The starting design was a helical minibinder of 91 residues, set against strands and loops of a DUF5348 domain-containing protein from Clostridium. All the structures and binding outcomes described here were computed, and none was measured.

Target: MSKNIGTLGYNYDNDRIGILNDMDLWQDDGLHCGETLEVFINDEWKIDRLEMTWDKVWYLVVSGLKGNQLEGIKIRR

Starting binder: SLLERFRGRDPEEAVREVVREYPREAEEFLRRVKREYEEGGLTLHDAARRVIAESESPRVRDVGEFMLHVERYEGNLSFSDIFEILEEEMQ

The two are predicted to dock like this:
Amino acid sequence: MSKNIGTLGYNYDNDRIGILNDMDLWQDDGLHCGETLEVFINDEWKIDRLEMTWDKVWYLVVSGLKGNQLEGIKIRR
Amino acid sequence: SLLERFRGRDPEEAVREVVREYPREAEEFLRRVKREYEEGGLTLHDAARRVIAESESPRVRDVGEFMLHVERYEGNLSFSDIFEILEEEMQ
Repeated sequence: MSKNIGTLGYNYDNDRIGILNDMDLWQDDGLHCGETLEVFINDEWKIDRLEMTWDKVWYLVVSGLKGNQLEGIKIRR
Repeated sequence: SLLERFRGRDPEEAVREVVREYPREAEEFLRRVKREYEEGGLTLHDAARRVIAESESPRVRDVGEFMLHVERYEGNLSFSDIFEILEEEMQ
């Protein structure tokens, strides 16, 4: 089963990280804490998990990327 | 359970009713989650699950399950948003 590729983006309408398609339209307009996805970093797909801090800063648990570093990250799930 | 009681309700309205009805349990849950999270080593989600699992009070567990569900699955309410609502209702 092939996985859908998208990019992470911040959705100002709901203050959540979402997934954009290749036309910059929301494939998913708001992810939840604990969502597992693969991220493409250093030419490798790595399993990661999306979480949020107490002060509403989104981050990836394994990679440690956070806030604006998440914008444009290629993912699949 | 509170989850069953508030199924289909607007999340913010449901949170306000829960924190008004069970303010001490809500405060205990949220402050313990914040403490567990700030002491490090846990994600916020895992901190919440720990607080629920370790609570001896069925009401604190019920409130915690409700708030964790809202934070994970309902609208745009983070734990910090829920705590702000609690503080508003306690004034």

The interface centred on Trp54, in a target loop, which was surrounded by binder residues Leu30, Lys34, Tyr37, Leu44, Phe79, Ser80 and Phe83. Binder Asp46 and Asp81 formed salt bridges with target Arg49 and Lys56, respectively, and the binder's backbone hydrogen-bonded to target Arg16 and His32.

## Round 1: Tyr37

Binder Tyr37, which lay against target Thr53 and Trp54, was changed to Arg. Predicted binding was reduced. The variant had no reliable placement, but a flexible, charged side chain may have been a poor substitute for the ring.

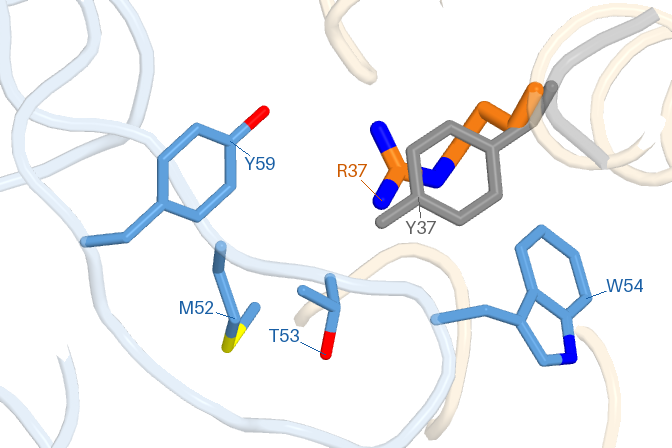
Tyr37 to Arg, with the old side chain gray, the new one orange, and target Met52, Thr53, Trp54 and Tyr59 blue. Each close-up shows one of several predicted models, with close polar atoms joined by dashes; the text counts only contacts that most of the models share.

## Round 2: Glu71 and Phe79

Glu71 to Lys was paired with Phe79 to Trp; the original residues touched target Cys33 and Trp54, respectively. The pair reduced predicted binding, so the starting design stayed. With the pose uncertain, neither the charge reversal nor the larger ring could be singled out.

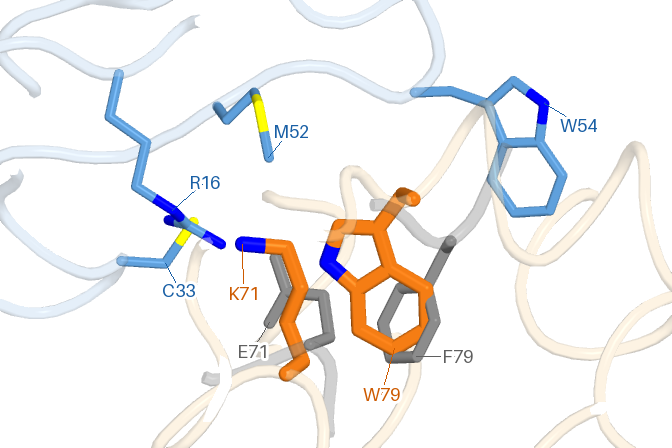
Glu71 to Lys and Phe79 to Trp, overlaid on the earlier pose with target Arg16, Cys33, Met52 and Trp54.

## Round 3: Lys34 and Glu71

Lys34, resting on target Trp54, went to Arg, and Glu71, against target Cys33, went to Tyr. Predicted binding improved, and this became the working design. Arg34 stayed on Trp54, while Tyr71 kept the Cys33 contact, reached target Met52 and hydrogen-bonded to its backbone. That makes the tyrosine the likelier contributor, although neither change was tested alone.

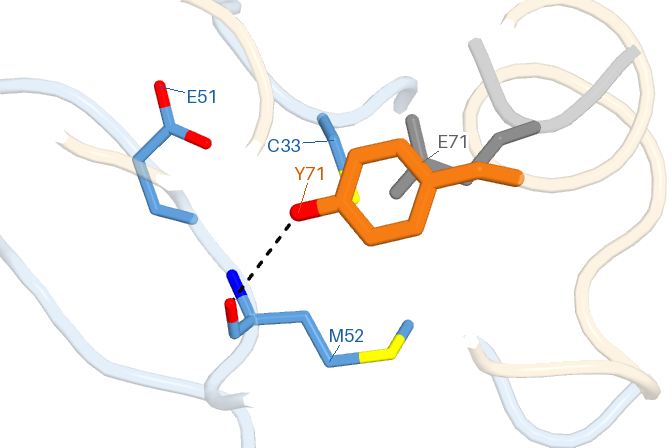
Glu71 to Tyr beside target Cys33, Glu51 and Met52.

## Round 4: Arg34 and Thr43

Arg34 to Trp, next to target Trp54, came with Thr43 to Met. The threonine had hydrogen-bonded to target Glu51 and touched Val61. Predicted binding was reduced, and no dependable pose emerged. Losing the hydroxyl or crowding Trp54 could each have been responsible.

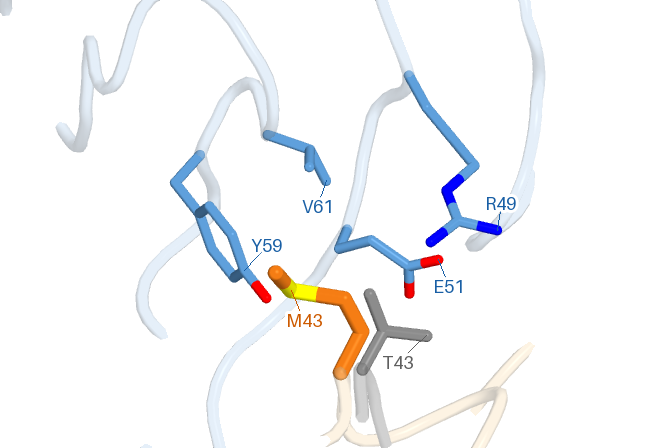
Thr43 to Met among target Arg49, Glu51, Tyr59 and Val61.

## Round 5: Tyr37 and Glu74

Tyr37 to Asn removed the ring lying on target Thr53 and Trp54, and Glu74 to Trp replaced a residue that grazed target Arg16. Predicted binding was essentially unchanged, and neither was kept. Asn37 made no lasting contact and Trp74 stayed peripheral. Binder Leu30 settled against Trp54, perhaps offsetting the lost ring.

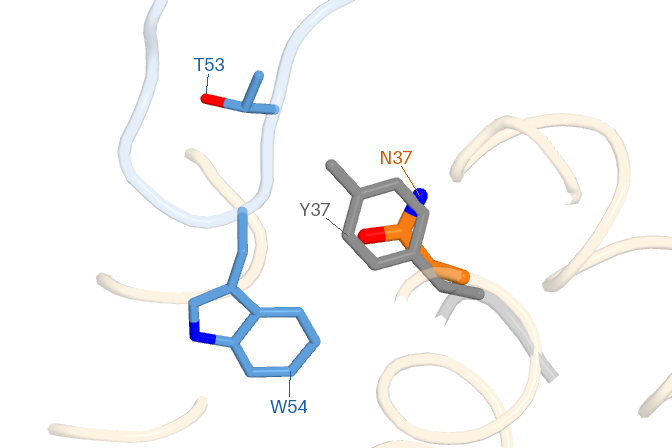
Tyr37 to Asn beside target Thr53 and Trp54.

## Round 6: Arg72 and Ser80

The changes were Arg72 to Glu and Ser80 to Asn. Arg72 had hydrogen-bonded with target Arg16 and Cys33, while Ser80 sat against Trp54 and bonded to its backbone. Together they reduced predicted binding. The complex was too uncertain to interpret, though Asn may have been too large for so close an approach.

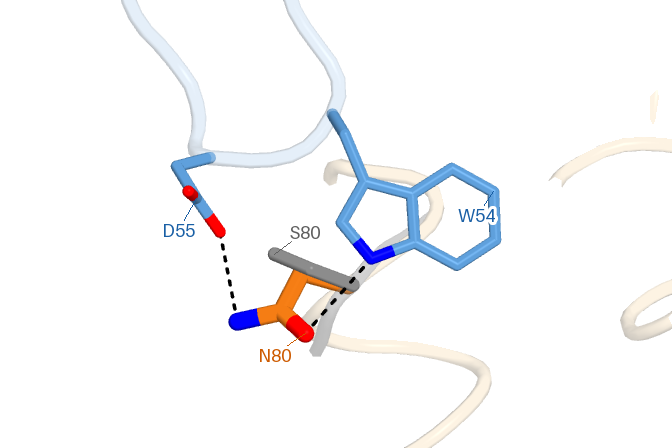
Ser80 to Asn near target Trp54 and Asp55.

## Round 7: Arg34

Arg34, lying on target Trp54, was changed to Gln alone. Predicted binding was reduced, with no trustworthy pose. Since Lys and Arg both packed here, the site probably favors a long, positive side chain beside the electron-rich indole ring.

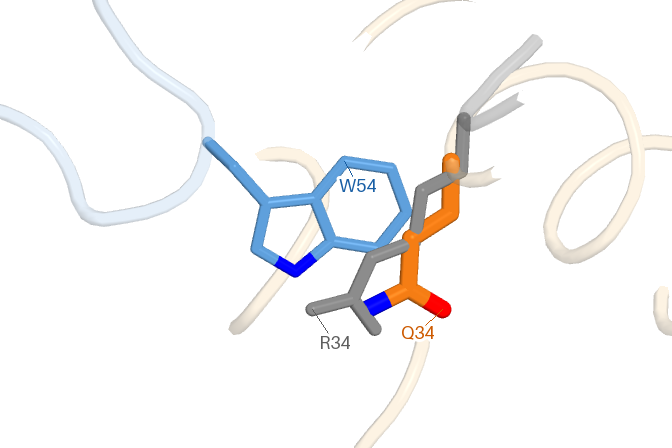
Arg34 to Gln next to target Trp54.

## Round 8: Arg34 and Tyr71

Arg34 to Glu, at target Trp54, was combined with Tyr71 to Arg, at target Cys33 and Met52. Predicted binding was greatly reduced. The binder could not be placed reliably, plausibly because it had lost both the cation beside Trp54 and the ring against Met52.

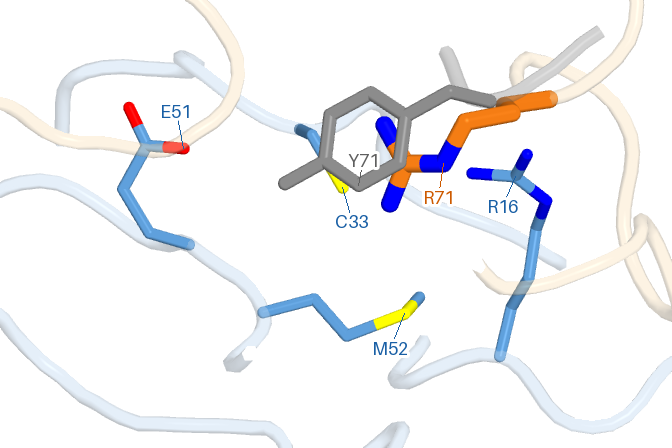
Tyr71 to Arg, overlaid on the earlier pose with target Arg16, Cys33, Glu51 and Met52.

## Round 9: His45

His45, which only brushed target Cys33 and Glu51, went to Arg. This reduced predicted binding and left the pose unresolved. Such light contacts do not explain the loss.

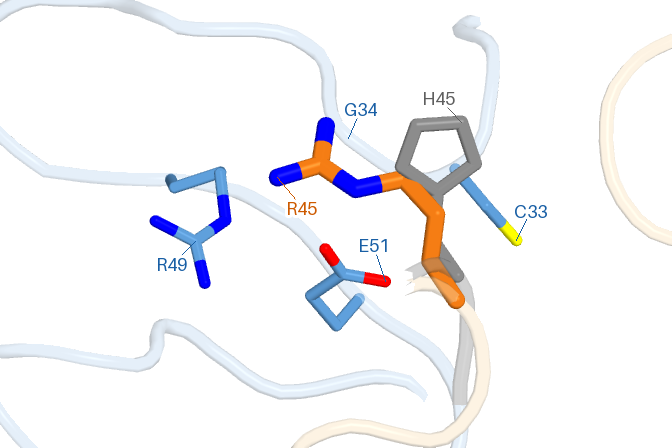
His45 to Arg among target Cys33, Gly34, Arg49 and Glu51.

## Round 10: Gly75

Gly75 to Glu added a side chain to a binder loop skimming target Asn14 and Arg16. Predicted binding remained about the same, and Gly stayed. Glu75 leaned on Asn14 and the backbone of binder Glu74 bonded to Arg16, but these contacts apparently brought little net benefit.

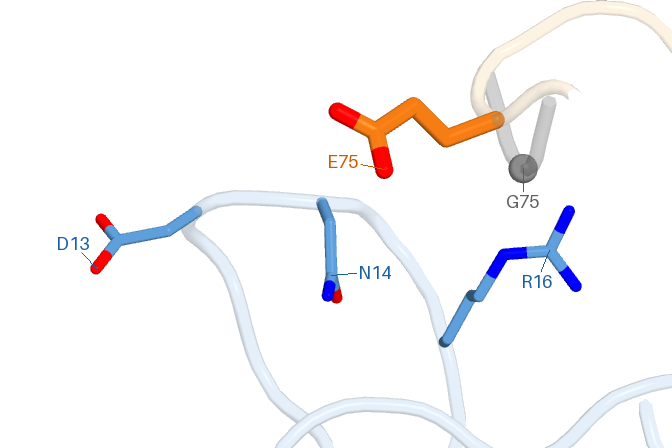
Gly75 to Glu near target Asp13, Asn14 and Arg16.

## Round 11: Ser80 and Phe83

Ser80 to Gly and Phe83 to His altered residues that both touched target Trp54, with the serine also bonding to its backbone. Predicted binding was greatly improved, and both entered the working design.

Gly80 kept the backbone-to-backbone hydrogen bond, and His83 still lay against Trp54. Binder Leu30 gained packing on Trp54, Ser78 bonded to its backbone, and Arg72 made a backbone-to-backbone bond with target Cys33. Smaller side chains may have let the target loop seat more snugly, though the credit cannot be divided between them.

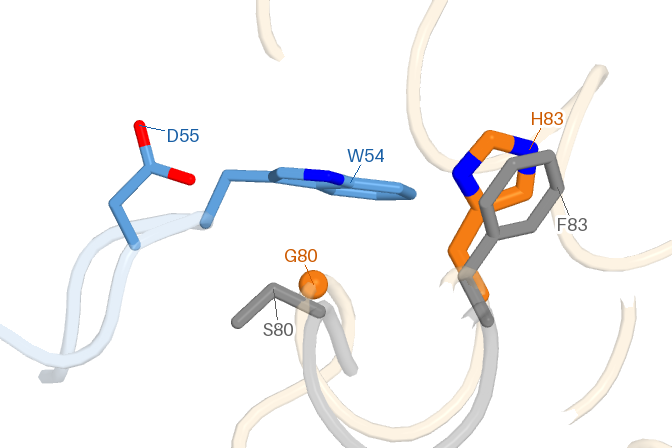
Ser80 to Gly and Phe83 to His beside target Trp54 and Asp55.

## Round 12: Thr43

Thr43, hydrogen-bonded to target Glu51 and touching Val61, was changed to Asp. Predicted binding was reduced. Asp43 gained a salt bridge with target Arg49, but put its negative charge close to Glu51, and binder Arg72 lost its bond to target Arg16. Trading a hydrogen bond for repulsion probably outweighed the new ion pair.

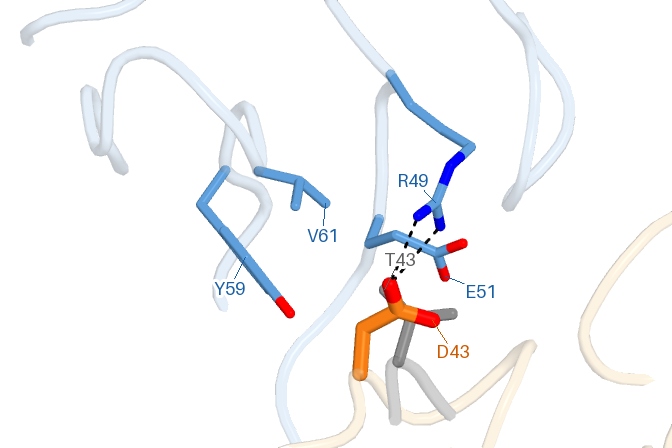
Thr43 to Asp among target Arg49, Glu51, Tyr59 and Val61.

## Round 13: Phe79 and Met90

Phe79, against target Trp54, went to Tyr, while Met90, which had no persistent target contact, went to Arg. The result was reduced predicted binding. Tyr79 still met Trp54 and Arg90 stayed off the interface, so the contacts offered no explanation.

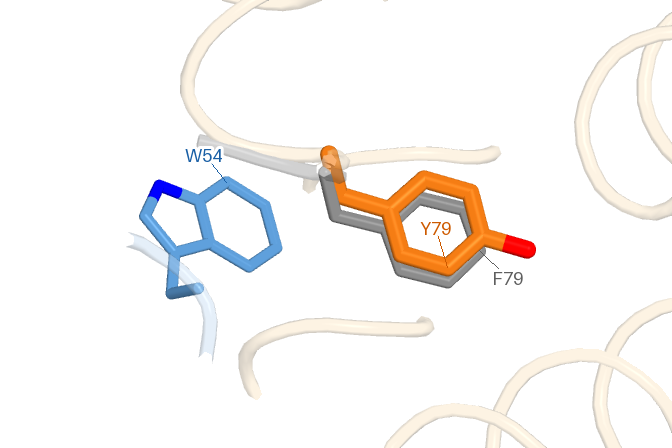
Phe79 to Tyr beside target Trp54.

## Round 14: Tyr37 and Phe79

Tyr37 to Phe accompanied Phe79 to Tyr. Tyr37 then lightly touched target Thr53, Trp54 and Tyr59, and Phe79 rested on Trp54. Predicted binding was reduced, although Phe37 packed against Thr53 and Tyr79 against Trp54. The effect of removing the hydroxyl at position 37 could not be separated out.

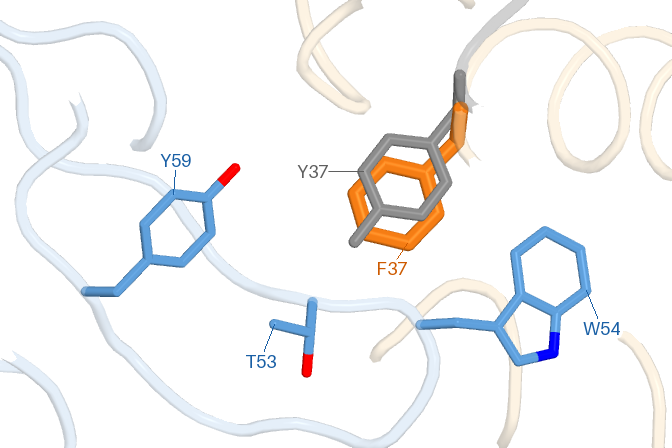
Tyr37 to Phe with target Thr53, Trp54 and Tyr59.

## Round 15: Tyr73 and Gly75

Tyr73, lying on target His32, went to Gly, and Gly75, at the edge of target Asp15 and Arg16, went to Gln. Predicted binding was sharply reduced. Gly73 hardly reached His32, and Gln75 found no stable partner. Despite new contacts from binder Glu74 and Asn76, Arg72 lost backbone bonds to target Arg16 and Cys33, and Thr43 lost its bond to Glu51. Glycine may have loosened the helix as well as removing the ring.

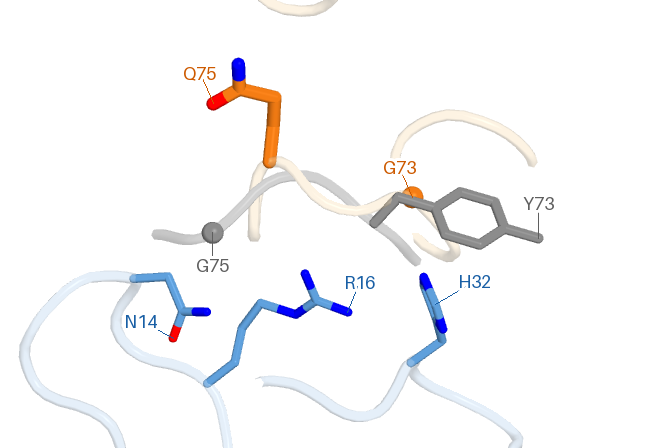
Tyr73 to Gly and Gly75 to Gln near target Asn14, Arg16 and His32.

## Round 16: Phe79

Phe79 to Tyr, at target Trp54, was now made by itself. It reduced predicted binding, even though the ring stayed on Trp54 and binder Arg72 gained contact with target His32. The added hydroxyl may be poorly accommodated in these nonpolar surroundings, which could also account for rounds 13 and 14.

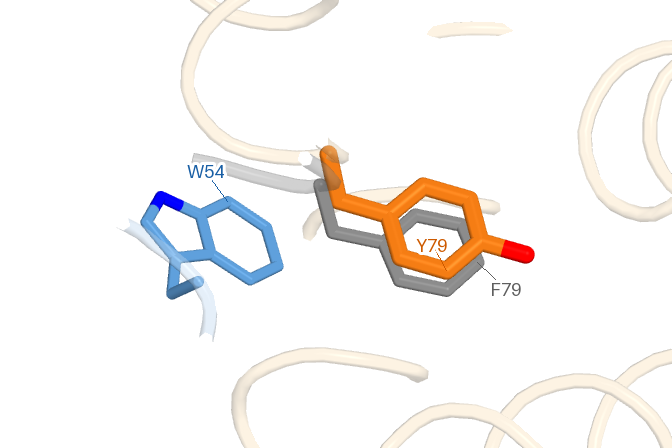
Phe79 to Tyr as a single change, with target Trp54.

## Round 17: Leu77

Leu77, a loop residue just within reach of target Lys56, was changed to Trp. Predicted binding improved, and the change was kept. Trp77 only skimmed target Met52 and Lys56, but neighboring Ser78 gained packing on Met52 and a hydrogen bond to the backbone of target Thr53. The benefit may therefore have been indirect, through the seating of the binder loop.

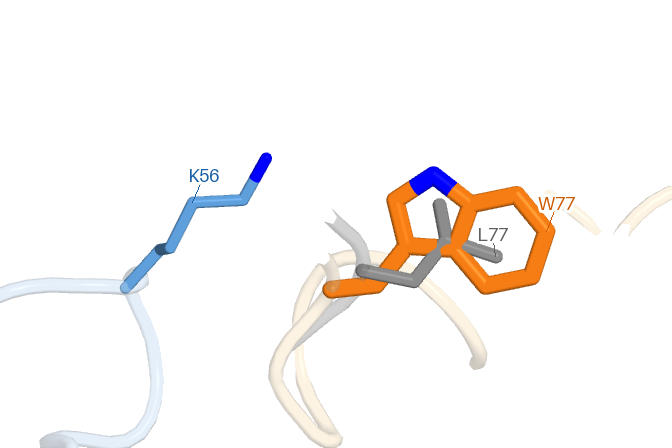
Leu77 to Trp near target Lys56.

## The final design and what the target favors

The best design carried Lys34 to Arg, Glu71 to Tyr, Leu77 to Trp, Ser80 to Gly and Phe83 to His. Its predicted binding was greatly improved over the start, and its interface was modelled with confidence.

Final binder: SLLERFRGRDPEEAVREVVREYPREAEEFLRRVRREYEEGGLTLHDAARRVIAESESPRVRDVGEFMLHVYRYEGNWSFGDIHEILEEEMQ

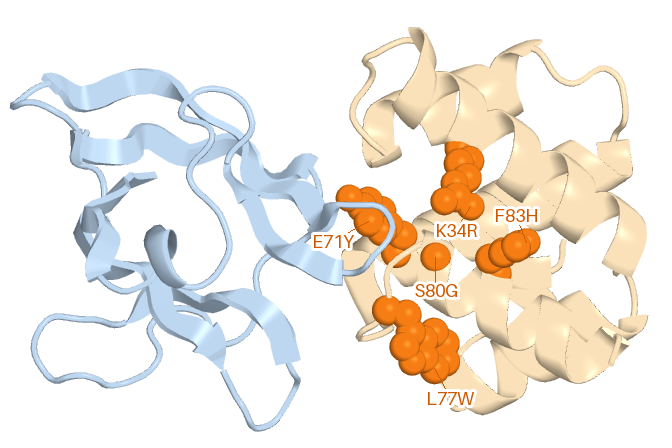
The final complex, with the target pale blue, the binder pale orange and the changed side chains as orange spheres.

Above all, the predictions favor a binder that encloses target Trp54. That means nonpolar packing from Leu30 and Leu44, Phe rather than Tyr at 79, a long cation at 34, and the compact pairing of Gly80 with His83. Tyr37 contributes too, though its ring may be dispensable.

Around that core, they favor Tyr71 against target Cys33 and Met52, Tyr73 on target His32, and the hydrogen bonds of binder Arg72 and Ser78, with a bulky Trp77 alongside. At target Arg49 and Glu51, a small, neutral hydrogen-bonding residue such as Thr43 complements the salt bridge from binder Asp46. They disfavor an acid at 43, Gln at 34, and Arg at 37 or 45, even where an opposite charge nearby makes a charged residue look attractive.